The target was a eukaryotic peptidyl-prolyl cis-trans isomerase.

Target sequence: MFGPTATASHVLVKDRARAEALKAEIEADVAGGAPLRAKFARVAEQHSTCPSAKKGGELGAFKPGQMVKEFDAVVFSGEIGAVLGPVDTQFGSHLILVTDREEAKK

Starting nanobody, numbered sequentially along the chain: EVQLQASGGGLVQPGGSLRLSCAASGISFRINVMSWYRQAPGKQREVVATIFDDGSTNYQDSVEGRFTISRDMAKNTVYLQMNSLKPEDTAVYFCNAIILEDGFRQYWGQGTQVTVSS

A model of the two together, with the target as the first chain:
Amino acid sequence: MFGPTATASHVLVKDRARAEALKAEIEADVAGGAPLRAKFARVAEQHSTCPSAKKGGELGAFKPGQMVKEFDAVVFSGEIGAVLGPVDTQFGSHLILVTDREEAKK
Amino acid sequence: EVQLQASGGGLVQPGGSLRLSCAASGISFRINVMSWYRQAPGKQREVVATIFDDGSTNYQDSVEGRFTISRDMAKNTVYLQMNSLKPEDTAVYFCNAIILEDGFRQYWGQGTQVTVSS
Repeated sequence: MFGPTATASHVLVKDRARAEALKAEIEADVAGGAPLRAKFARVAEQHSTCPSAKKGGELGAFKPGQMVKEFDAVVFSGEIGAVLGPVDTQFGSHLILVTDREEAKK
Repeated sequence: EVQLQASGGGLVQPGGSLRLSCAASGISFRINVMSWYRQAPGKQREVVATIFDDGSTNYQDSVEGRFTISRDMAKNTVYLQMNSLKPEDTAVYFCNAIILEDGFRQYWGQGTQVTVSS
């Protein structure tokens, strides 16, 4: 495997205002001691409109270009272990959590 | 594995028509969005027309009224009817599919060349 890969989860909701409210909820709970990955997964299960909701928002591993442009850009440049977004796509607004990223090997 | 096969390109005179087809195979889940993109020499790939799973459509301003996107649900095939073609429509045309249940993935077909010669 020589190209970069990323592993991420997301929460997809209808509009940006909802995404911002959920982001604030996750960040507040994490600041209060909640485990980030568990809280993000619960929010995805409860609120995400994507079928990945049943897996806590998990999308698995992917390479650049396998997601829509706006999502892809955030995943391959964003901070691992932070709630990223909201990112708007034709499907709504996304919160994104990158859980792993492997750099390209020479 | 999902594969998209685009066809129907060719050489036409200005004012002519072409119909592009894009057939999807290896589909395990409903395709949520299908689009046609084009890329002219030296330019970035741009979306031309999109059809959603509810049947709604969206077009780039420069092709609206001339191009019609449609699909055949039984064949998992999307079409682009291109009428009143102009030299500026010359490009490689690509089809694209997005499937939410496949981990929110997009898929591309190989391009088909459309050339409108003056």

All structures, and every gain, loss or lack of change described here, were computed rather than measured.

## Variant 1

Leu100Glu/Asp102Asn altered CDR3 of the starting nanobody, the initial reference. Leu100 had rested against target Pro51 and Phe91, while Asp102 had no stable contact. The pair was predicted to impair binding. No reliable pose emerged, possibly because a charged glutamate suited these nonpolar rings poorly.

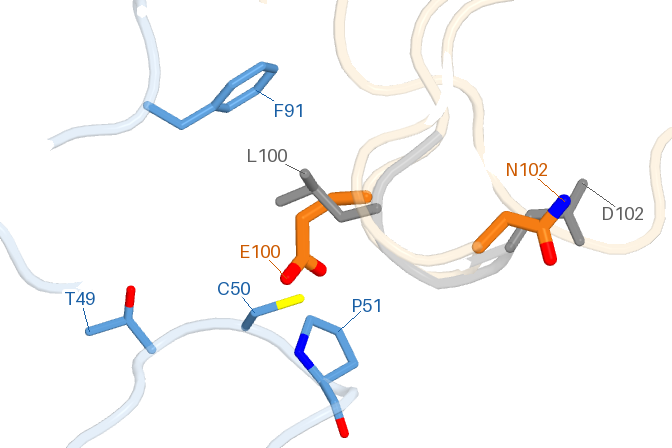
Leu100Glu/Asp102Asn overlaid on the reference pose near Pro51 and Phe91, with old side chains gray, new ones orange and target residues blue. Here and below, any dashes link polar atoms that lie close in one sampled model; the description keeps to bonds found in a majority of the models.

## Variant 2

Leu100Trp/Gln106Tyr replaced the same leucine and a CDR3 glutamine that hydrogen-bonded to the backbone of target Gly65, Gln66 and Met67. Binding was predicted to be strongly impaired, and the nanobody could not be placed with confidence. Either added bulk or the loss of the glutamine amide could have been responsible.

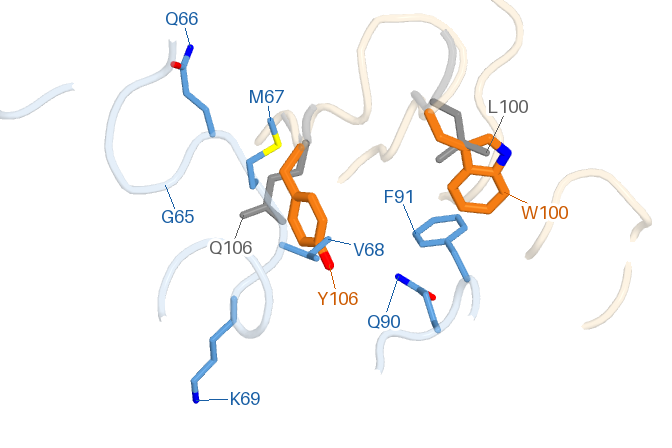
Leu100Trp/Gln106Tyr overlaid on the reference pose near target Gly65, Gln66, Met67 and Phe91.

## Variant 3

Phe104Leu removed a CDR3 ring from a largely hydrophobic pocket formed by target Met67, Val68, Phe91 and His94. This was predicted to impair binding and left the pose uncertain. Because leucine is also nonpolar, shape probably mattered here in addition to hydrophobicity.

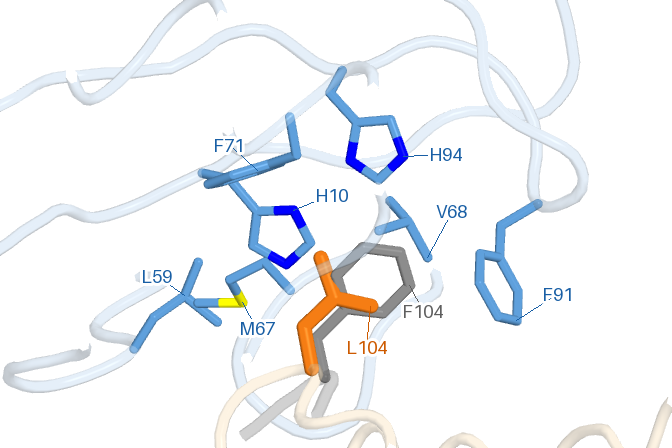
Phe104Leu among target Met67, Val68, Phe91 and His94.

## Variant 4

Ile98Val/Asp102Asn shortened a CDR3 side chain lying against target Phe91 and neutralized the unengaged aspartate. Together they were predicted to improve binding, and the variant became the reference. Val98 kept the Phe91 contact, Asn102 still lacked a steady partner, and nanobody Thr50 gained a hydrogen bond to target Gln90. The nanobody may have settled slightly differently, but neither mutation could be credited alone.

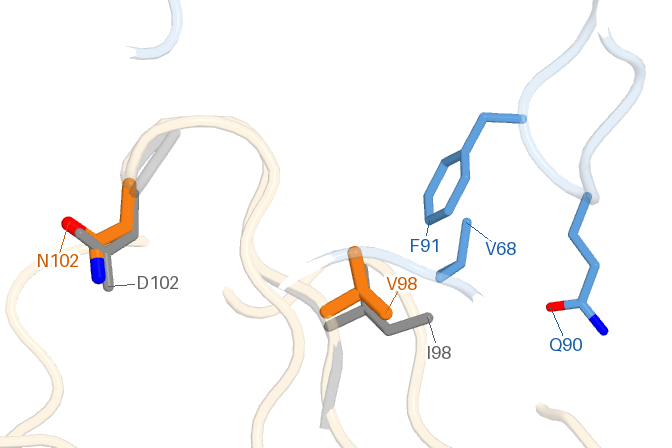
Ile98Val/Asp102Asn with target Val68, Gln90 and Phe91.

## Variant 5

Val98Lys/Phe104Ile changed the valine beside target Phe91 and the pocket phenylalanine, which now also reached target His10 and Phe71. The combination was predicted to impair binding severely, with no dependable pose. A charge against Phe91 and a branched side chain in the pocket were both plausible causes.

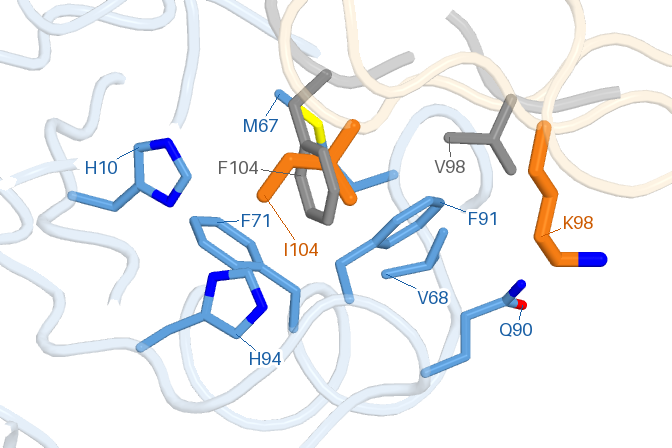
Val98Lys/Phe104Ile near target Met67, Val68, Phe71 and Phe91.

## Variant 6

Gly103Trp/Arg105Phe put aromatic residues on both sides of nanobody Phe104. Gly103 had grazed target Leu59 and Met67. Arg105 had hydrogen-bonded to the backbone of target Leu59 and Ala61 while lying along Phe62, Gln66 and Met67. The mutations were predicted to impair binding greatly, and the pose was unresolved. Phenylalanine could not supply the arginine's side-chain hydrogen bonds, and tryptophan may have crowded the loop.

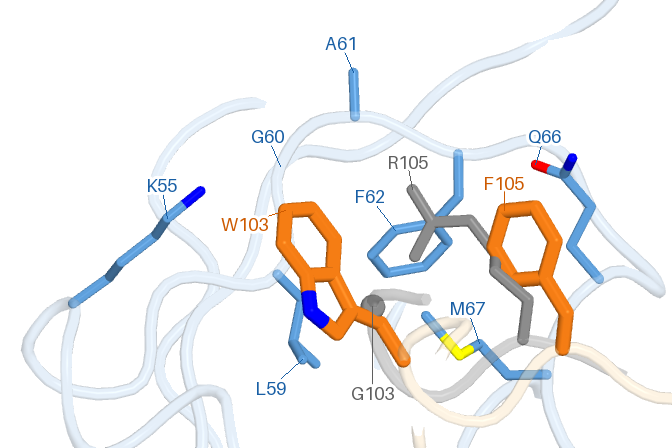
Gly103Trp/Arg105Phe near target Leu59, Ala61, Phe62 and Met67.

## Variant 7

Arg105Tyr/Gln106Ile replaced the two CDR3 residues that hydrogen-bonded to the target backbone between Leu59 and Met67. Predicted binding was heavily impaired, and no convincing complex formed. Exposed backbone groups need well-placed polar partners, which tyrosine and isoleucine probably failed to provide.

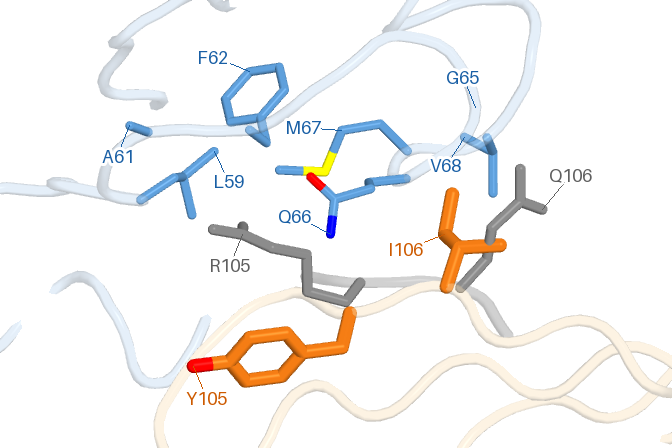
Arg105Tyr/Gln106Ile overlaid on the reference pose along target Leu59, Ala61, Gly65 and Met67.

## Variant 8

Phe52Tyr/Arg105Met added a hydroxyl to the CDR2 ring touching target Gln90 and exchanged the arginine bonded to target Leu59 and Ala61. This pair was predicted to impair binding markedly, leaving no trustworthy pose. Methionine retained a long, flexible chain without the guanidinium group, suggesting that length was insufficient, although Tyr52 may have contributed.

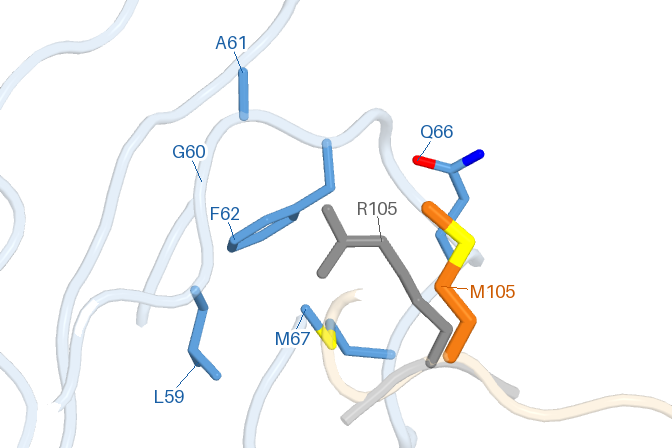
Arg105Met near target Leu59, Ala61, Phe62 and Gln66.

## Variant 9

Asn32Gln/Phe104Tyr lengthened a CDR1 residue with no steady contact and added a hydroxyl to the ring in the target's Met67 and Phe91 pocket. The variant was predicted to impair binding substantially and had no reliable placement. The pocket may have lacked room or a partner for the hydroxyl, though the two mutations were not separated.

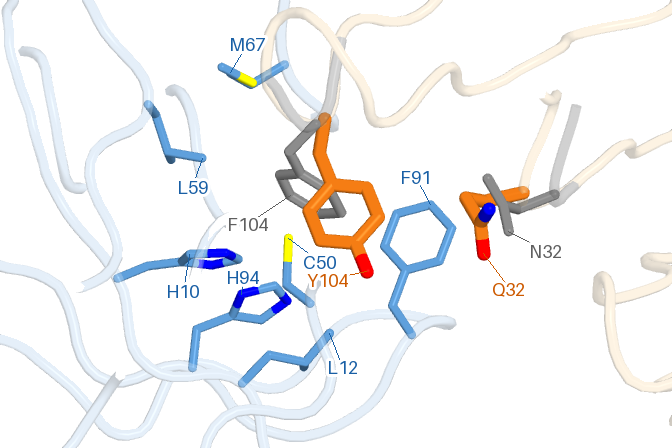
Asn32Gln/Phe104Tyr with target His10, Met67, Phe91 and His94.

## Variant 10

Leu100Ile moved a branch in the CDR3 side chain that, in this reference, contacted target Pro51. This alone was predicted to impair binding strongly, and confidence in the pose was lost. The single contact did not explain so large an effect; branching nearer the backbone may have disturbed the loop.

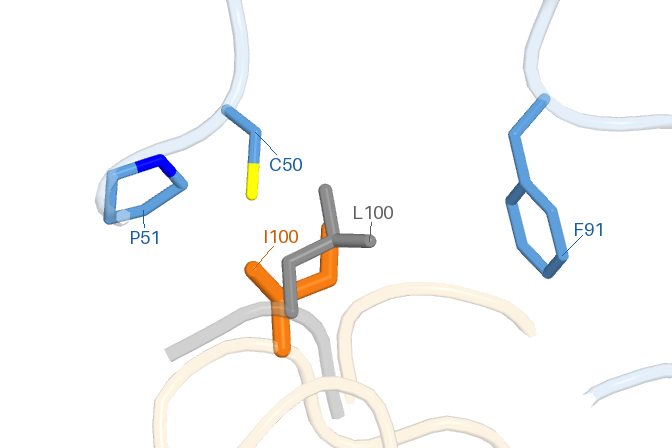
Leu100Ile near target Cys50, Pro51 and Phe91.

## Variant 11

Val33Ser/Thr50Asn changed a CDR1 valine touching target Phe91 and the CDR2 threonine hydrogen-bonded to target Gln90. The variant was predicted to improve binding and became the reference. Ser33 stayed against Phe91, Asn50 made no stable contact, and nanobody Asn32 and Phe52 now also met Phe91. The smaller serine may have let both loops close around that ring, although its effect was not isolated.

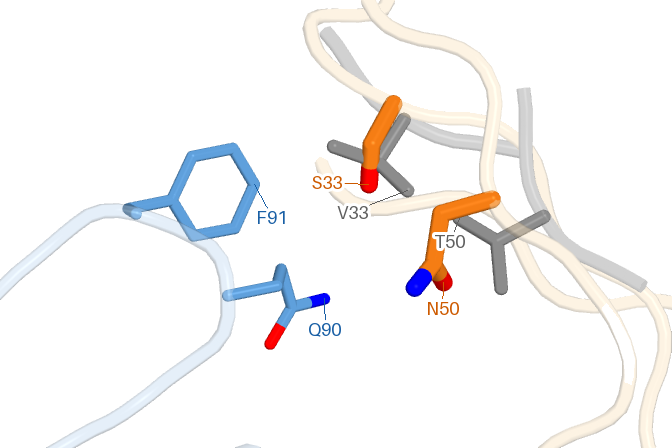
Val33Ser/Thr50Asn with target Gln90 and Phe91.

## Variant 12

Ser33Leu/Arg105Trp enlarged the serine beside target Phe91 and replaced the arginine bonded to the backbone of target Leu59 and Ala61. Binding was predicted to be severely impaired, with no credible pose. Leucine may have crowded Phe91, and tryptophan probably could not reproduce the arginine's multiple hydrogen bonds.

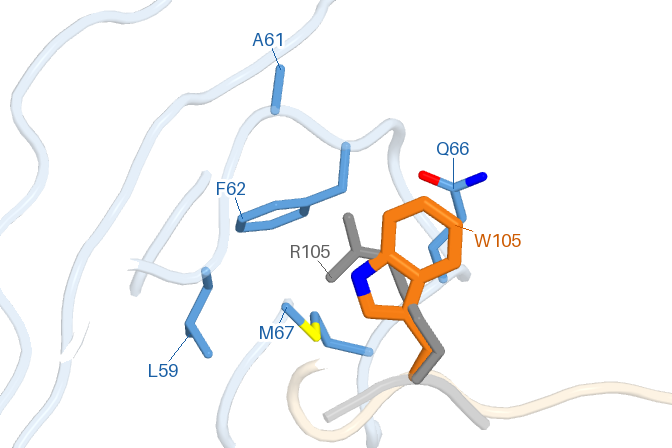
Arg105Trp near target Leu59, Ala61, Phe62 and Met67.

## Variant 13

Phe52Thr removed the CDR2 ring lying against target Gln90 and Phe91. Binding was predicted to be essentially unchanged, and the reference was kept. Thr52 only brushed Gln90 and nanobody Asn32 lost Phe91, but nanobody Ser33 and Asn50 each gained a hydrogen bond to Gln90. The new polar contacts apparently offset the lost packing.

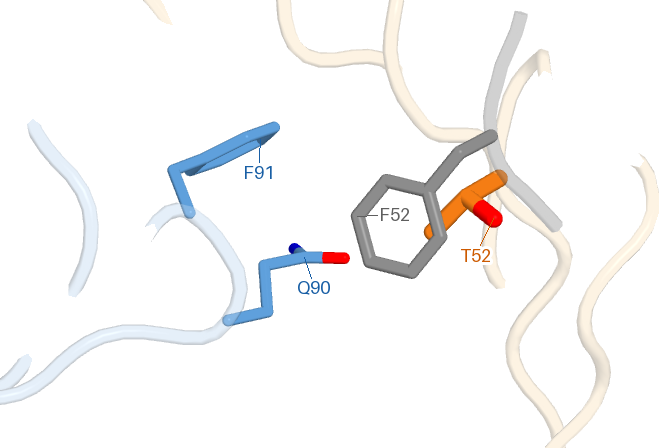
Phe52Thr beside target Gln90 and Phe91.

## Variant 14

Arg105Glu reversed the charge of the CDR3 residue bonded to target Leu59 and Ala61. The mutation was predicted to impair binding greatly and gave no well-defined complex. Arginine probably donated hydrogen bonds to backbone carbonyls, a role that neither glutamate nor the hydrophobic replacements tried earlier could fill.

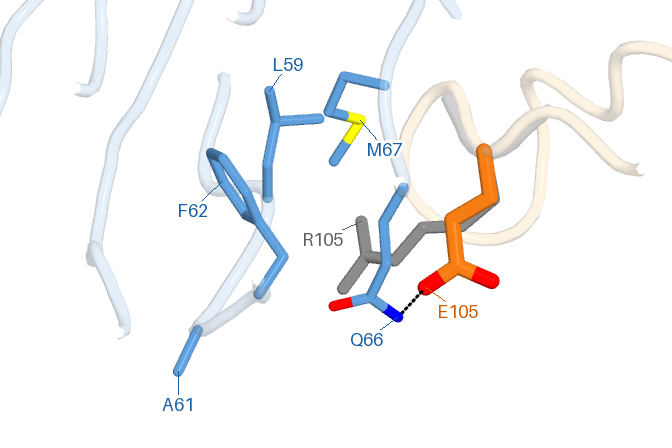
Arg105Glu near target Leu59, Ala61, Phe62 and Gln66.

## Variant 15

Phe104Pro replaced the CDR3 ring contacting target His10, Met67, Val68, Phe71, Phe91 and His94. It was predicted to improve binding and was carried forward as the reference.

Pro104 kept all these contacts except His10 and added a backbone-to-backbone hydrogen bond with Val68. Nanobody Ser33 and Asn102 gained hydrogen bonds to target Gln90 and Lys55, respectively, and nanobody Val98 reached Val68. Meanwhile, nanobody Leu100 left target Pro51, and Arg105 stopped packing against target Phe62 and Gln66. Proline's compact ring probably fitted the pocket while stiffening the loop, consistent with an enzyme family that acts on prolyl peptide bonds.

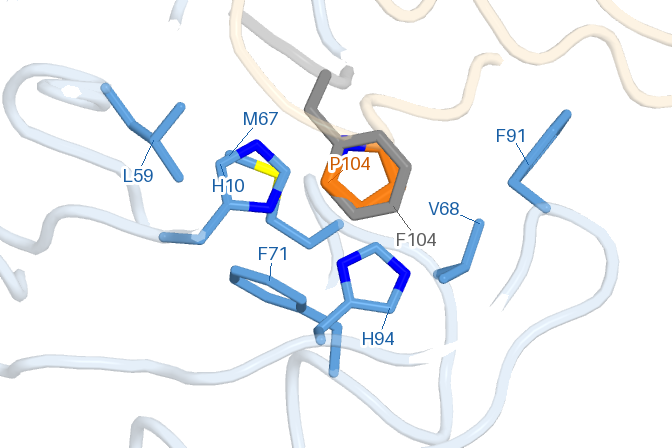
Phe104Pro among target Met67, Val68, Phe71, Phe91 and His94.

## Variant 16

Pro104Tyr put an aromatic side chain in place of the proline that occupied the pocket and bonded to target Val68. This was predicted to impair binding sharply, and no secure pose was found. As tyrosine had also fared poorly in variant 9, the pocket seemed to accept phenylalanine but not its larger, more polar relative.

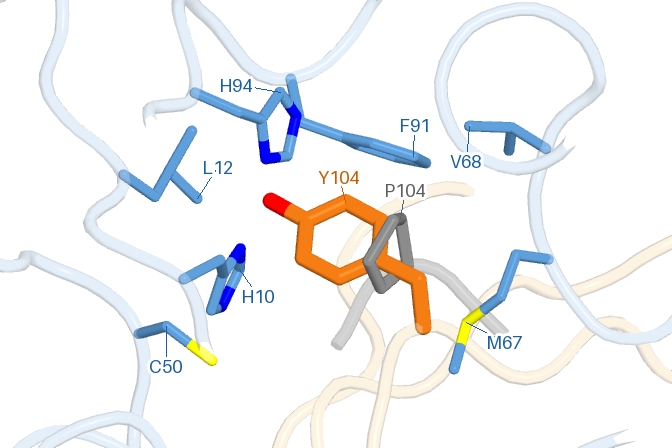
Pro104Tyr among target His10, Met67, Val68, Phe91 and His94.

## Variant 17

Asn102Leu removed the CDR3 amide hydrogen-bonded to target Lys55. Predicted binding was strongly impaired. Leu102 made only glancing contact with target Leu59 and Met67. Nanobody Arg105 traded its bond to the Leu59 backbone for one to target Gln66, and nanobody Leu100 reached target Leu12. The loop had apparently shifted, and its new contacts did not make up for the two lost polar anchors.

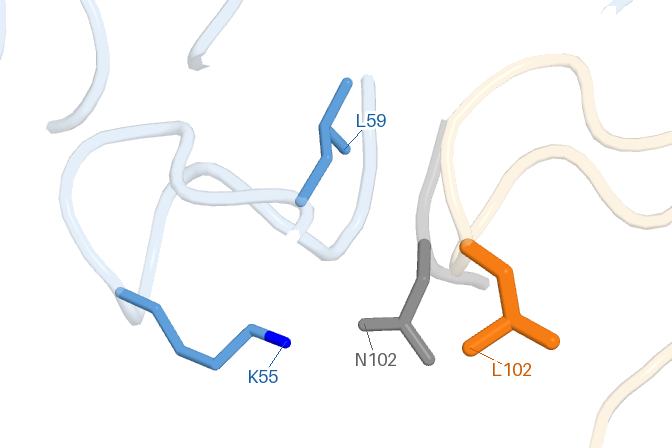
Asn102Leu near target Lys55 and Leu59.

## Variant 18

Gly103Asp added a charged side chain where CDR3 passed lightly over target His10, Cys50, Leu59 and Met67. The mutation was predicted to impair binding considerably. Asp103 only skimmed target Cys50 and Phe91. Nanobody Asn102, Pro104 and Gln106 gained contacts with target Leu12, His10 and Gln66, respectively, but nanobody Ser33 and Phe52 lost target Gln90, and Leu100 lost Phe91. Accommodating a side chain here probably displaced the nanobody, in keeping with the result for tryptophan in variant 6.

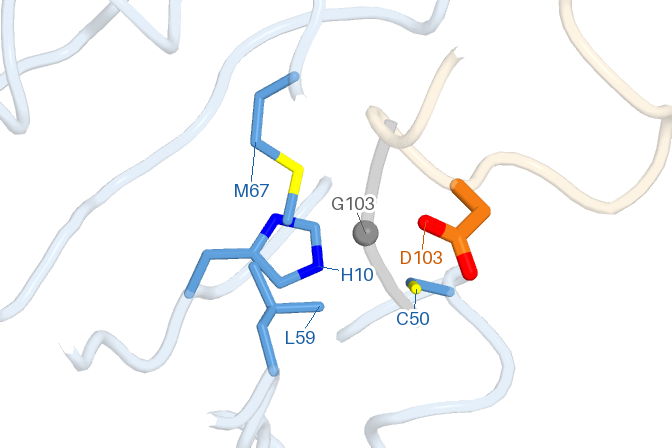
Gly103Asp near target His10, Cys50, Leu59 and Met67.

## Variant 19

Ser33Lys/Pro104Lys replaced the serine that engaged target Gln90 and Phe91 and the proline in the pocket. The two lysines were predicted to impair binding severely, and the complex could not be modelled reliably. Both placed long, charged side chains against nonpolar surfaces, so either could have caused the loss.

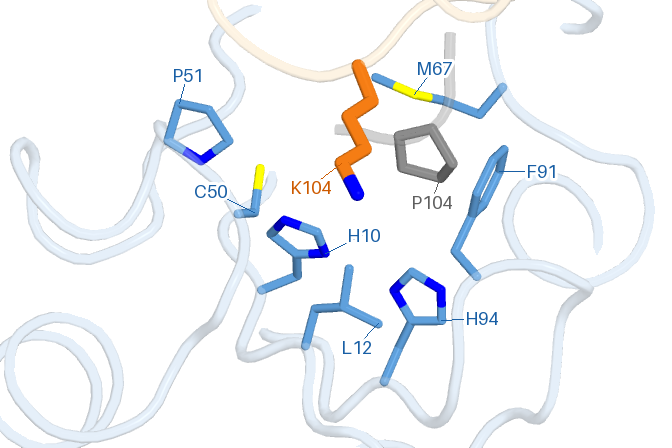
Pro104Lys among target His10, Met67, Phe91 and His94.

## Final design and target preferences

The best design was variant 15, carrying Val33Ser/Thr50Asn/Ile98Val/Asp102Asn/Phe104Pro. It had a confidently modelled interface and was predicted to improve binding greatly over the starting nanobody.

Final sequence: EVQLQASGGGLVQPGGSLRLSCAASGISFRINSMSWYRQAPGKQREVVANIFDDGSTNYQDSVEGRFTISRDMAKNTVYLQMNSLKPEDTAVYFCNAVILENGPRQYWGQGTQVTVSS

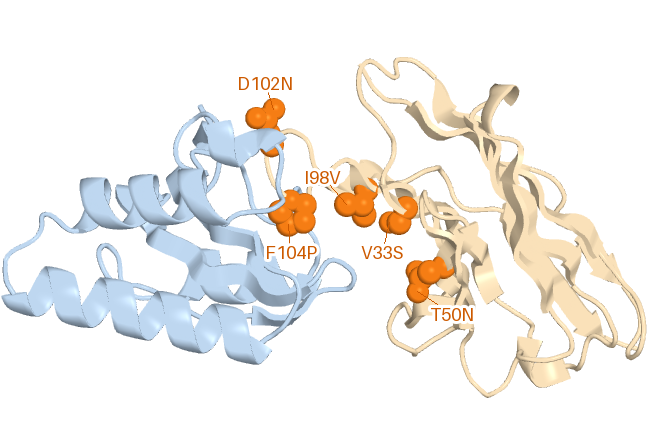
The final complex, with the target pale blue, the nanobody pale orange and side chains differing from the start as orange spheres.

The predictions favored an interface centered on CDR3, with proline at nanobody position 104 in the pocket of target Met67, Val68, Phe71, Phe91 and His94. Phenylalanine was tolerated there, whereas variants with leucine, isoleucine, tyrosine or lysine scored lower. Beside the proline, they favored glycine at 103 and polar anchors: Asn102 for target Lys55, Arg105 for the Leu59 backbone, and Gln106 for the backbone from Gly65 to Met67, although Gln106 was only changed in pairs.

Around target Phe91, the preferred nanobody residues were a small Ser33, which also bonded to target Gln90, and nonpolar Val98 and Leu100, with even isoleucine disfavored at 100. Position 52 accepted either phenylalanine or threonine. Overall, the predictions argued against adding bulk or charge at the pocket and around Phe91, placing a side chain at 103, or exchanging the polar anchors for hydrophobic residues.